Interviewer: What surface does this minibinder cover on its target, FAD:protein FMN transferase?

Designer: A mostly helical patch, with exposed leucines in the middle and charged side chains around them. The binder lays two helices across it. All the complexes here are computer models, and every binding outcome is a prediction drawn from them, not a measurement.

Interviewer: The target sequence is: MNINRRRFLAITASFTATVACAAETHRWQGRAFGSDVSLIIRGPEKAANEAISEARSLITQTEKLFSLYDPESALVCLNQNGVLRPQAHFLKLLESVDLAYHLTHGLFDPSVQPMWRNAVEGRDPAEALHLVGWEKVEFNDARVTLAPGQALTFNGIAQGFATDLVSERLKALGFNQTLVNIGEYRGAGGPWELGLADPRYGLVDTHTIQNAAVATSSPMATPIGPDGHIFLPAVHERNVSRPWSTVSVEADTATLADALSTGLVWANMTLIEKIRKSPGVHRVTLVDEHGDLLNL

The 73-residue starting binder is: GEEEMREFFRKIERRILQAFKREYEKMKAEGASEEELDRLALIFMGLAAQMGKAEGKEEAQEVMREMDEVIES

Predicted starting complex, target first:
């Protein structure tokens, strides 16, 4: 599928603030989670190159945990076997899912994977609704267990998680001016200038962040079926129209911004306004199906 | 050192998320309204975000103190 160019514009269009010019700027580009990724680090060259090497290792580790497209990933093993002894980062992601699930009233639900699989294979996603339900997933420090036939996707949260993991590692190494893009953005320091794009309407806004993260979800960036790649979970009414073409969330972390942006594509204004009022959320940007923009 | 500090932050971040799950389920079982449960989730979102920004043990301990106050109220 060759829609990646519009997805990349939605998540990679960015403007770097003018460096006020004491420290060297170092850039790395690569691929992860099926998208272009990049790092911008201000600092001494030798230390920055070592930090980039560590960041690349962390990115690879998160792919080995969460990628549906790595047949040896922990997620694929969990989906195949129905059970997993989880590593610490896997548990932390599940714990973050649980918060996002409840915060969004179940609109963010990683157990929609059987619906996605049906859609990709040309079958009706609705036939998989009985397999959807985050509350059916049991987990603790020792074990993760799925109900029969369940499967998870982390496509709505894993990029934000990887972004946070890399950004926090760079901060621990002493870098205070970084921009991390692993499908979603987190900037330390700043200001960092980012473009917001919609698959249908192109560049719709430009935002500046300082010590913040931005995550963007556009269901039609991957047009699997009439409503794209973000499915309405089983606990919600099936015949509602999706109100938003694109949702962008600016927050303190990319993990929660990513999950919120995914779930909120189906949300009404009441829920969006509640979430916007959280101290950890700084902006919600909505593009409706007519291209009209709303910033909260 | 550095490894010990990373383990400390990792443990604290997980404790906040685990506390949310526990308190949410407890309040729901006690008949809390949807509005009360939403407020809990929003508070814990803020706590998790504050912990993600914490730069030392004192800041992390302040977030934990705030969490304890929320749980006790």
């Amino acid at each position: 599928m060759n829609i990646n160019r519009r997805r990349f514009l939605a998540i990679t269009a960015s403007f770097t603030a003018t460096v006020a010019c004491a420290a060297e700027t170092h850039r790395w580009q690569g691929r992860a989670f099926g998208s272009d990724v990049s790092l911008i680090i201000r600092g001494p060259e030798k230390a920055a190159n070592e930090a980039i090497s560590e960041a690349r290792s962390l990115i690879t580790q998160t792919e080995k945990l969460f990628s549906l497209y790595d047949p040896e990933s922990a997620l694929v093993c969990l989906n195949q076997n129905g059970v997993l002894r989880p590593q610490a980062h896997f548990l932390k992601l599940l714990e973050s899912v649980d918060l996002a699930y409840h915060l969004t009233h179940g609109l963010f639900d990683p157990s929609v994977q059987p619906m996605w699989r049906n859609a990709v294979e040309g079958r009706d996603p609705a036939e998989a609704l009985h397999l959807v339900g985050w509350e059916k997933v049991e987990f603790n420090d020792a074990r993760v267990t799925l109900a029969p036939g369940q499967a998870l996707t982390f496509n709505g949260i894993a990029q934000g998680f990887a972004t946070d993991l890399v950004s926090e590692r760079l901060k621990a190494l002493g870098f205070n001016q970084t921009l991390v893009n692993i499908g979603e953005y987190r900037g330390a320091g700043g200001p960092w200038e980012l473009g917001l794009a919609d698959p249908r309407y192109g560049l719709v806004d430009t935002h500046t962040i300082q010590n913040a993260a931005v995550a963007t979800s556009s269901p039609m960036a991957t047009p699997i079926g009439p409503d794209g790649h973000i499915f309405l979970p089983a606990v919600h009414e099936r015949n509602v129209s999706r109100p938003w073409s694109t949702v962008s969330v600016e927050a303190d972390t990319a993990t929660l911004a990513d999950a919120l942006s995914t779930g909120l594509v189906w949300a009404n204004m009441t829920l969006i306004e509640k979430i916007r009022k959280s101290p950890g959320v700084h902006r919600v940007t909505l593009v409706d199906e007519h291209g009209d923009l709303l910033n909260l | 050192g550095e490894e010990e500090m990373r383990e400390f932050f990792r443990k604290i971040e997980r404790r906040i998320l685990q506390a949310f799950k526990r308190e949410y389920e407890k309040m729901k079982a006690e008949g809390a309204s949807e509005e009360e449960l939403d407020r809990l989730a929003l508070i814990f979102m803020g706590l998790a975000a504050q912990m993600g920004k914490a730069e030392g043990k004192e800041e992390a301990q302040e977030v934990m103190r705030e969490m304890d106050e929320v749980i006790e109220s």

Each step is compared with the reference, the best design so far. What does R14K+Q18R do to the starting binder?

Designer: It is predicted to be strongly deleterious. In the binder's first helix, R14 rests against target L91 and K92 and forms salt bridges with E95 and D141, while Q18 hydrogen-bonds to target E95. The variant cannot be placed reliably on the target. Lysine may be unable to span both acids as arginine does, but the substitutions aren't separated.

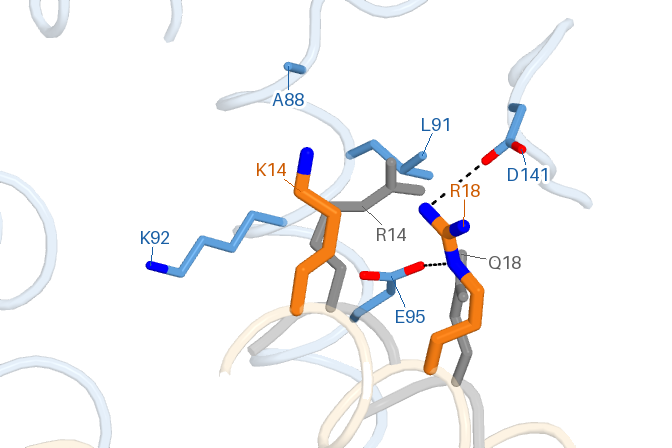
R14K+Q18R near target A88, L91, K92, E95 and D141, with old side chains gray, new ones orange and target residues blue. Here and below, any dashes link polar atoms that lie close in one sampled model; a bond that most other predictions lack is treated as absent in the text.

Interviewer: What about E2M+R10F?

Designer: That pair is predicted to be strongly beneficial and becomes the reference. In the first helix, position 2 trades a salt bridge with target R169 for nonpolar contact with A172 and L173. Binder R10 only grazes target H89, whereas F10 lies against A88, H89 and K92. Burying more hydrophobic surface plausibly helps, though neither substitution can take the credit alone.

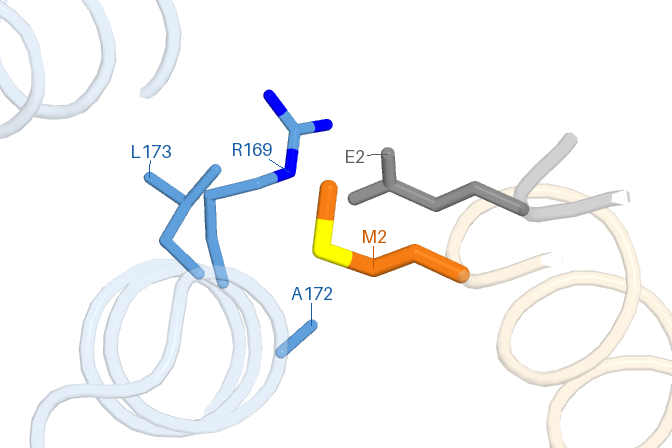
E2M with target R169, A172 and L173.

Interviewer: And K21Y?

Designer: The prediction is strongly deleterious, so K21 stays. This first-helix lysine lies along target D98 and F139; with tyrosine, no dependable binding arrangement emerges. Perhaps a rigid ring cannot fit where a flexible, positive chain does.

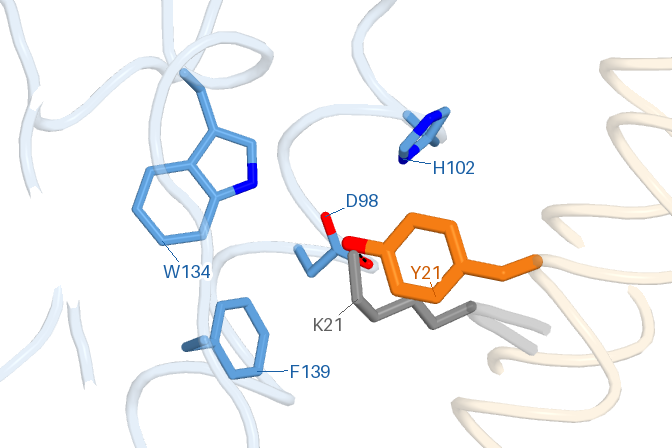
K21Y with target D98, H102, W134 and F139.

Interviewer: How does R6K fare?

Designer: It is predicted to be beneficial and is carried forward. Binder R6, in the first helix, touches target R169 and A172, bringing positive charges together. Lysine gives up that packing but remains near R169, so the contacts don't clearly explain the gain.

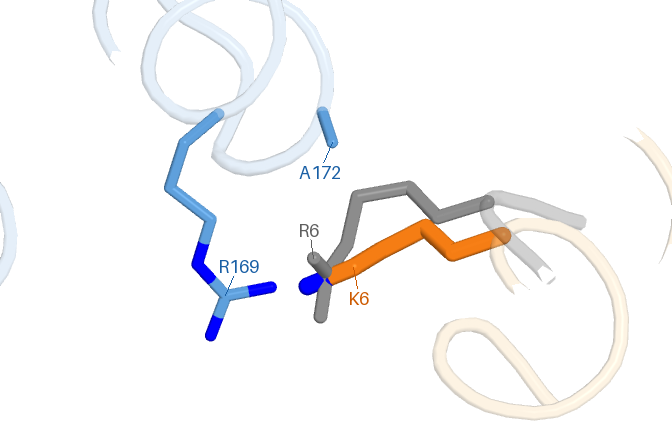
R6K with target R169 and A172.

Interviewer: What happens with E13D+R14S+E34D+M45F?

Designer: Together they are predicted to be strongly deleterious, and the reference stands. There, binder E13 pairs with target K92, R14 bridges the target acids, and second-helix M45 nestles against target L103, S278 and V281. The variant sits elsewhere: D13 meets target T222, S14 meets P226, D34 meets H236, and F45 meets V240 and W266. Losing the original anchors may cause the move.

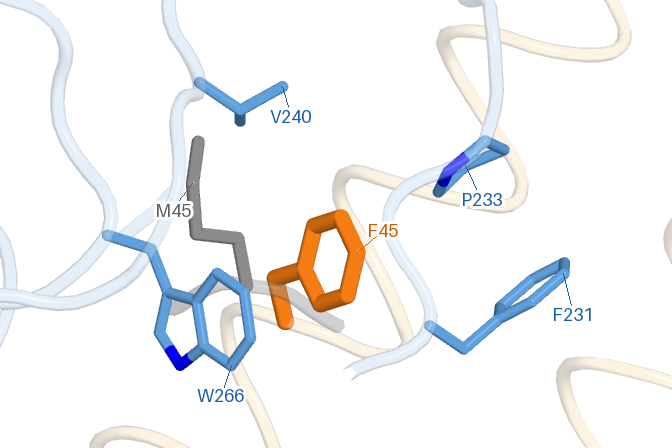
M45F, with the binder models superimposed, beside target F231, P233, V240 and W266.

Interviewer: And E34D by itself?

Designer: It is predicted to be neutral and isn't kept. Binder E34, in the second helix, only brushes target H105, and the shorter aspartate makes no lasting contact. That suggests the previous loss depends on the other substitutions.

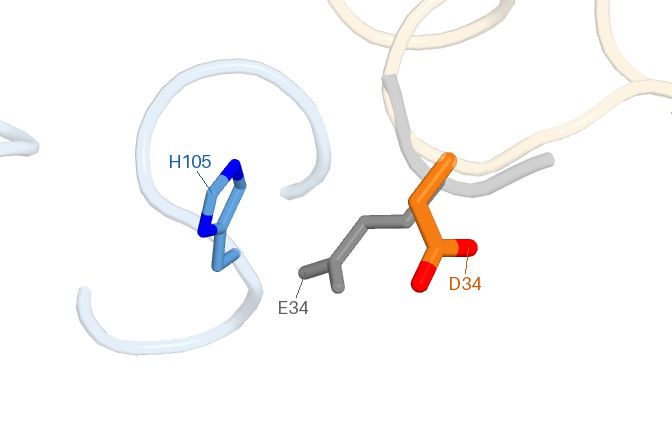
E34D with target H105.

Interviewer: What does K6E+L42F+A49S+G52S do?

Designer: This set is predicted to be beneficial and gives a new reference. Binder E6 replaces a like-charge encounter with a salt bridge to target R169, and also touches A172. In the second helix, F42 keeps leucine's contacts with target L103 and K274 and reaches I275. S49 offers a hydrogen bond to target D252, where alanine simply rested. S52 skims target E168, D252 and T253, where glycine had no stable partner. Any of these could contribute.

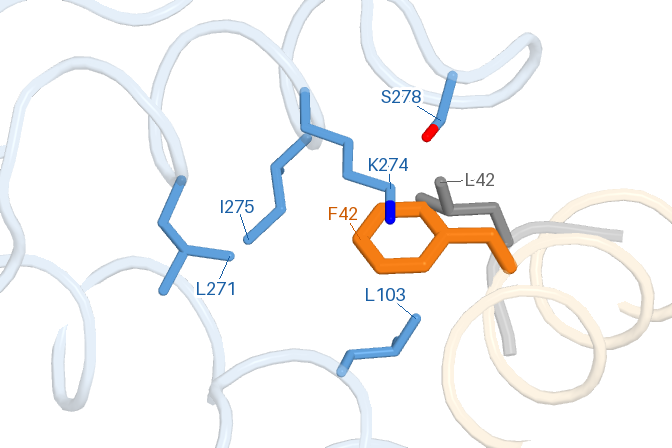
L42F with target L103, L271, K274, I275 and S278.

Interviewer: How about E6K+E13V+R14Q+Q18K?

Designer: A strongly deleterious effect is predicted, so none is retained. Binder K6 again faces the positive target R169, V13 cannot pair with target K92, and Q14 loses arginine's salt bridges. K18 does pick up target E95 and D141, but supplying a positive charge from there apparently cannot offset the combined losses.

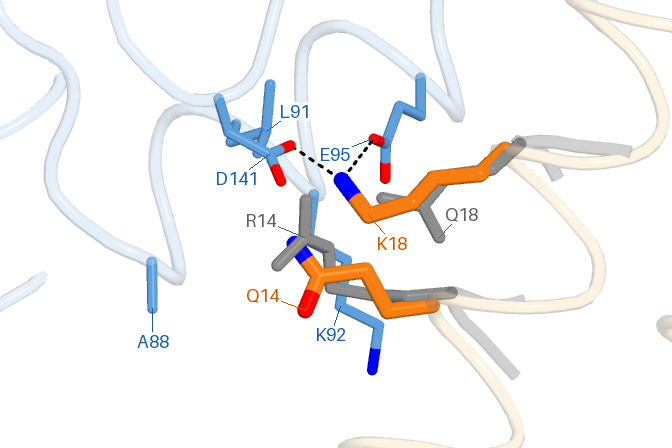
R14Q+Q18K with target A88, L91, K92, E95 and D141.

Interviewer: What does E6Q change?

Designer: The predicted effect is neutral, and E6 remains. Glutamine keeps the contact with target A172 but loses the salt bridge to R169, which suggests that this bridge adds little.

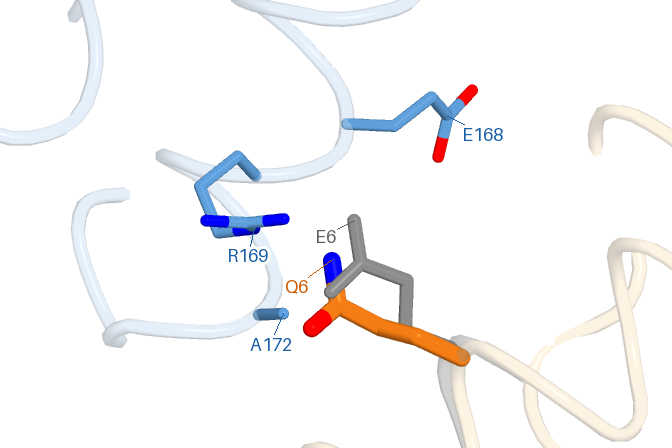
E6Q with target E168, R169 and A172.

Interviewer: And A41V?

Designer: It too is predicted to be neutral, leaving the reference unchanged. Either side chain at this second-helix position sits against target H102 and L103. Other contacts come and go, but valine's extra bulk finds no new partner.

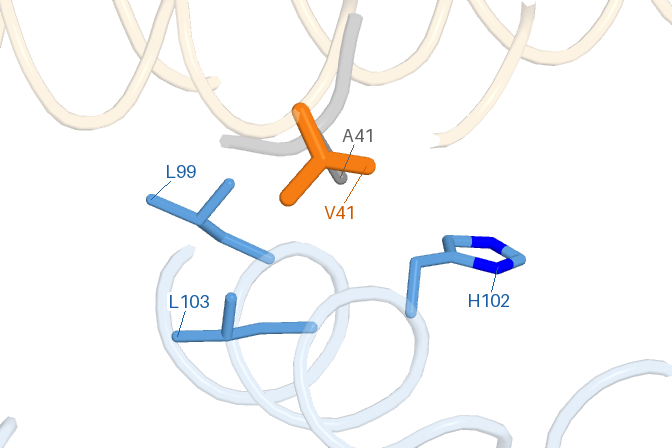
A41V with target L99, H102 and L103.

Interviewer: What about E6D?

Designer: Neutral is the prediction, so glutamate stays. The shorter aspartate preserves the salt bridge with target R169 but no longer packs against it or A172. That packing also seems dispensable.

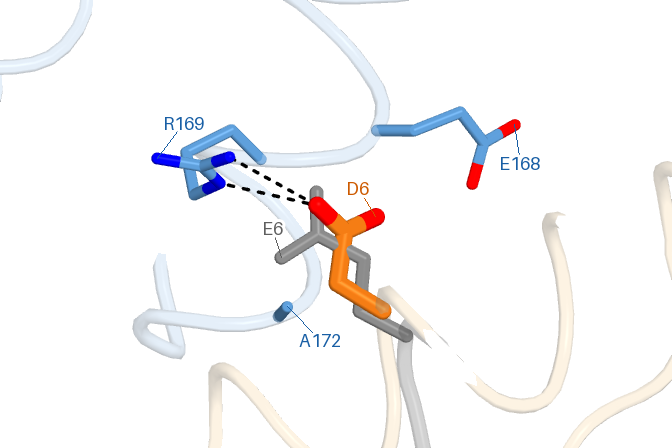
E6D with target E168, R169 and A172.

Interviewer: How does M2L+E55A come out?

Designer: It is predicted to be strongly deleterious and is dropped. In the reference, binder M2 leans on target A172, and E55, in a loop, has only glancing contact with target K171. The variant docks differently, with neither new residue steadily engaged. Such modest lost contacts don't explain so large an effect.

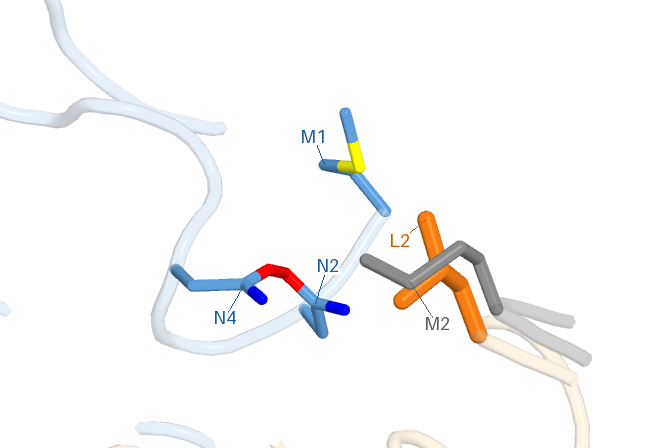
M2L, with the binder models superimposed, beside target M1, N2 and N4.

Interviewer: And F10R+Q18D+F20G+A41S?

Designer: The combination is predicted to be strongly deleterious, and the reference holds. No trustworthy placement emerges, so only the old contacts offer clues. Binder F10 covers target A88, H89 and K92, and F20 covers L99 and H102; both rings disappear. D18 would put an acid beside target E95, and S41 a hydroxyl beside target L103. Glycine may also weaken the first helix.

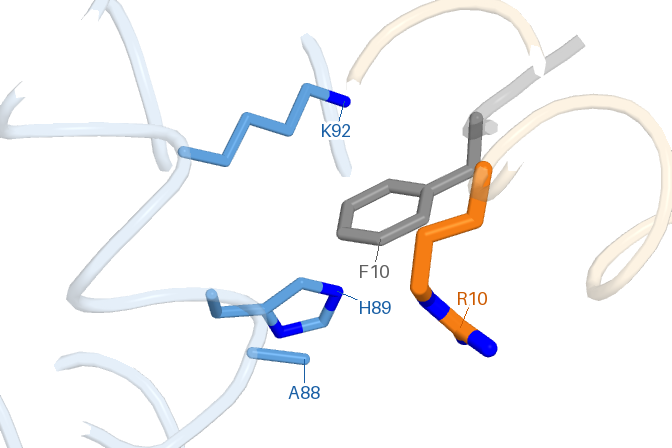
F10R with target A88, H89 and K92.

Interviewer: What happens with Q18E+F20Y+F42W+S52A?

Designer: These are predicted to be strongly deleterious together and aren't adopted. The binder relocates: E18 has no steady partner, Y20 leaves target L99 and H102 for L232, W42 leaves the target L103 patch for L107, and A52 meets target P219. Repulsion from target E95 or crowding by the larger rings might disfavor the original site.

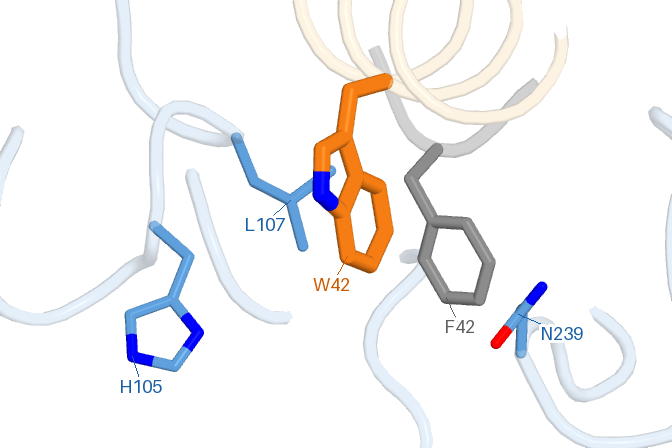
F42W, with the binder models superimposed, beside target H105, L107 and N239.

Interviewer: Which design is best overall?

Designer: The one carrying E2M+R6E+R10F+L42F+A49S+G52S, a combination predicted to be strongly beneficial relative to the start, with a confidently modeled interface.

Its sequence is: GMEEMEEFFFKIERRILQAFKREYEKMKAEGASEEELDRLAFIFMGLASQMSKAEGKEEAQEVMREMDEVIES

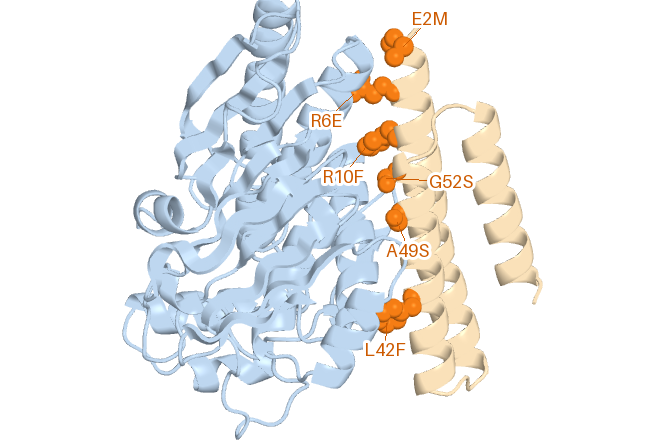
The final complex, with the target pale blue, the binder pale orange and side chains that differ from the start as orange spheres.

Interviewer: So what does this target want from a binder?

Designer: The predictions favor a hydrophobic center, with binder L17 and F20 over target L99, and A41, F42 and M45 around target L103. Nonpolar M2 and F10, favored as a pair, extend that coverage.

Around it, they favor matched polar groups: binder R14 for target E95 and D141, an uncharged hydrogen-bonding Q18 for E95, acidic E13 and D38 for target K92 and K274, and a small hydroxyl at 49 for target D252. Most of these roles are inferred from contacts or grouped substitutions. Binder position 6 accepts glutamate, aspartate or glutamine, 34 either acid, and 41 alanine or valine.

The predictions argue against tyrosine at 21 and, less directly, against a positive charge facing target R169, an acid facing target E95, or removing the binder's interface rings. Even conservative replacements of R14 or M2 deserve caution, since every combination containing one is predicted to be strongly deleterious.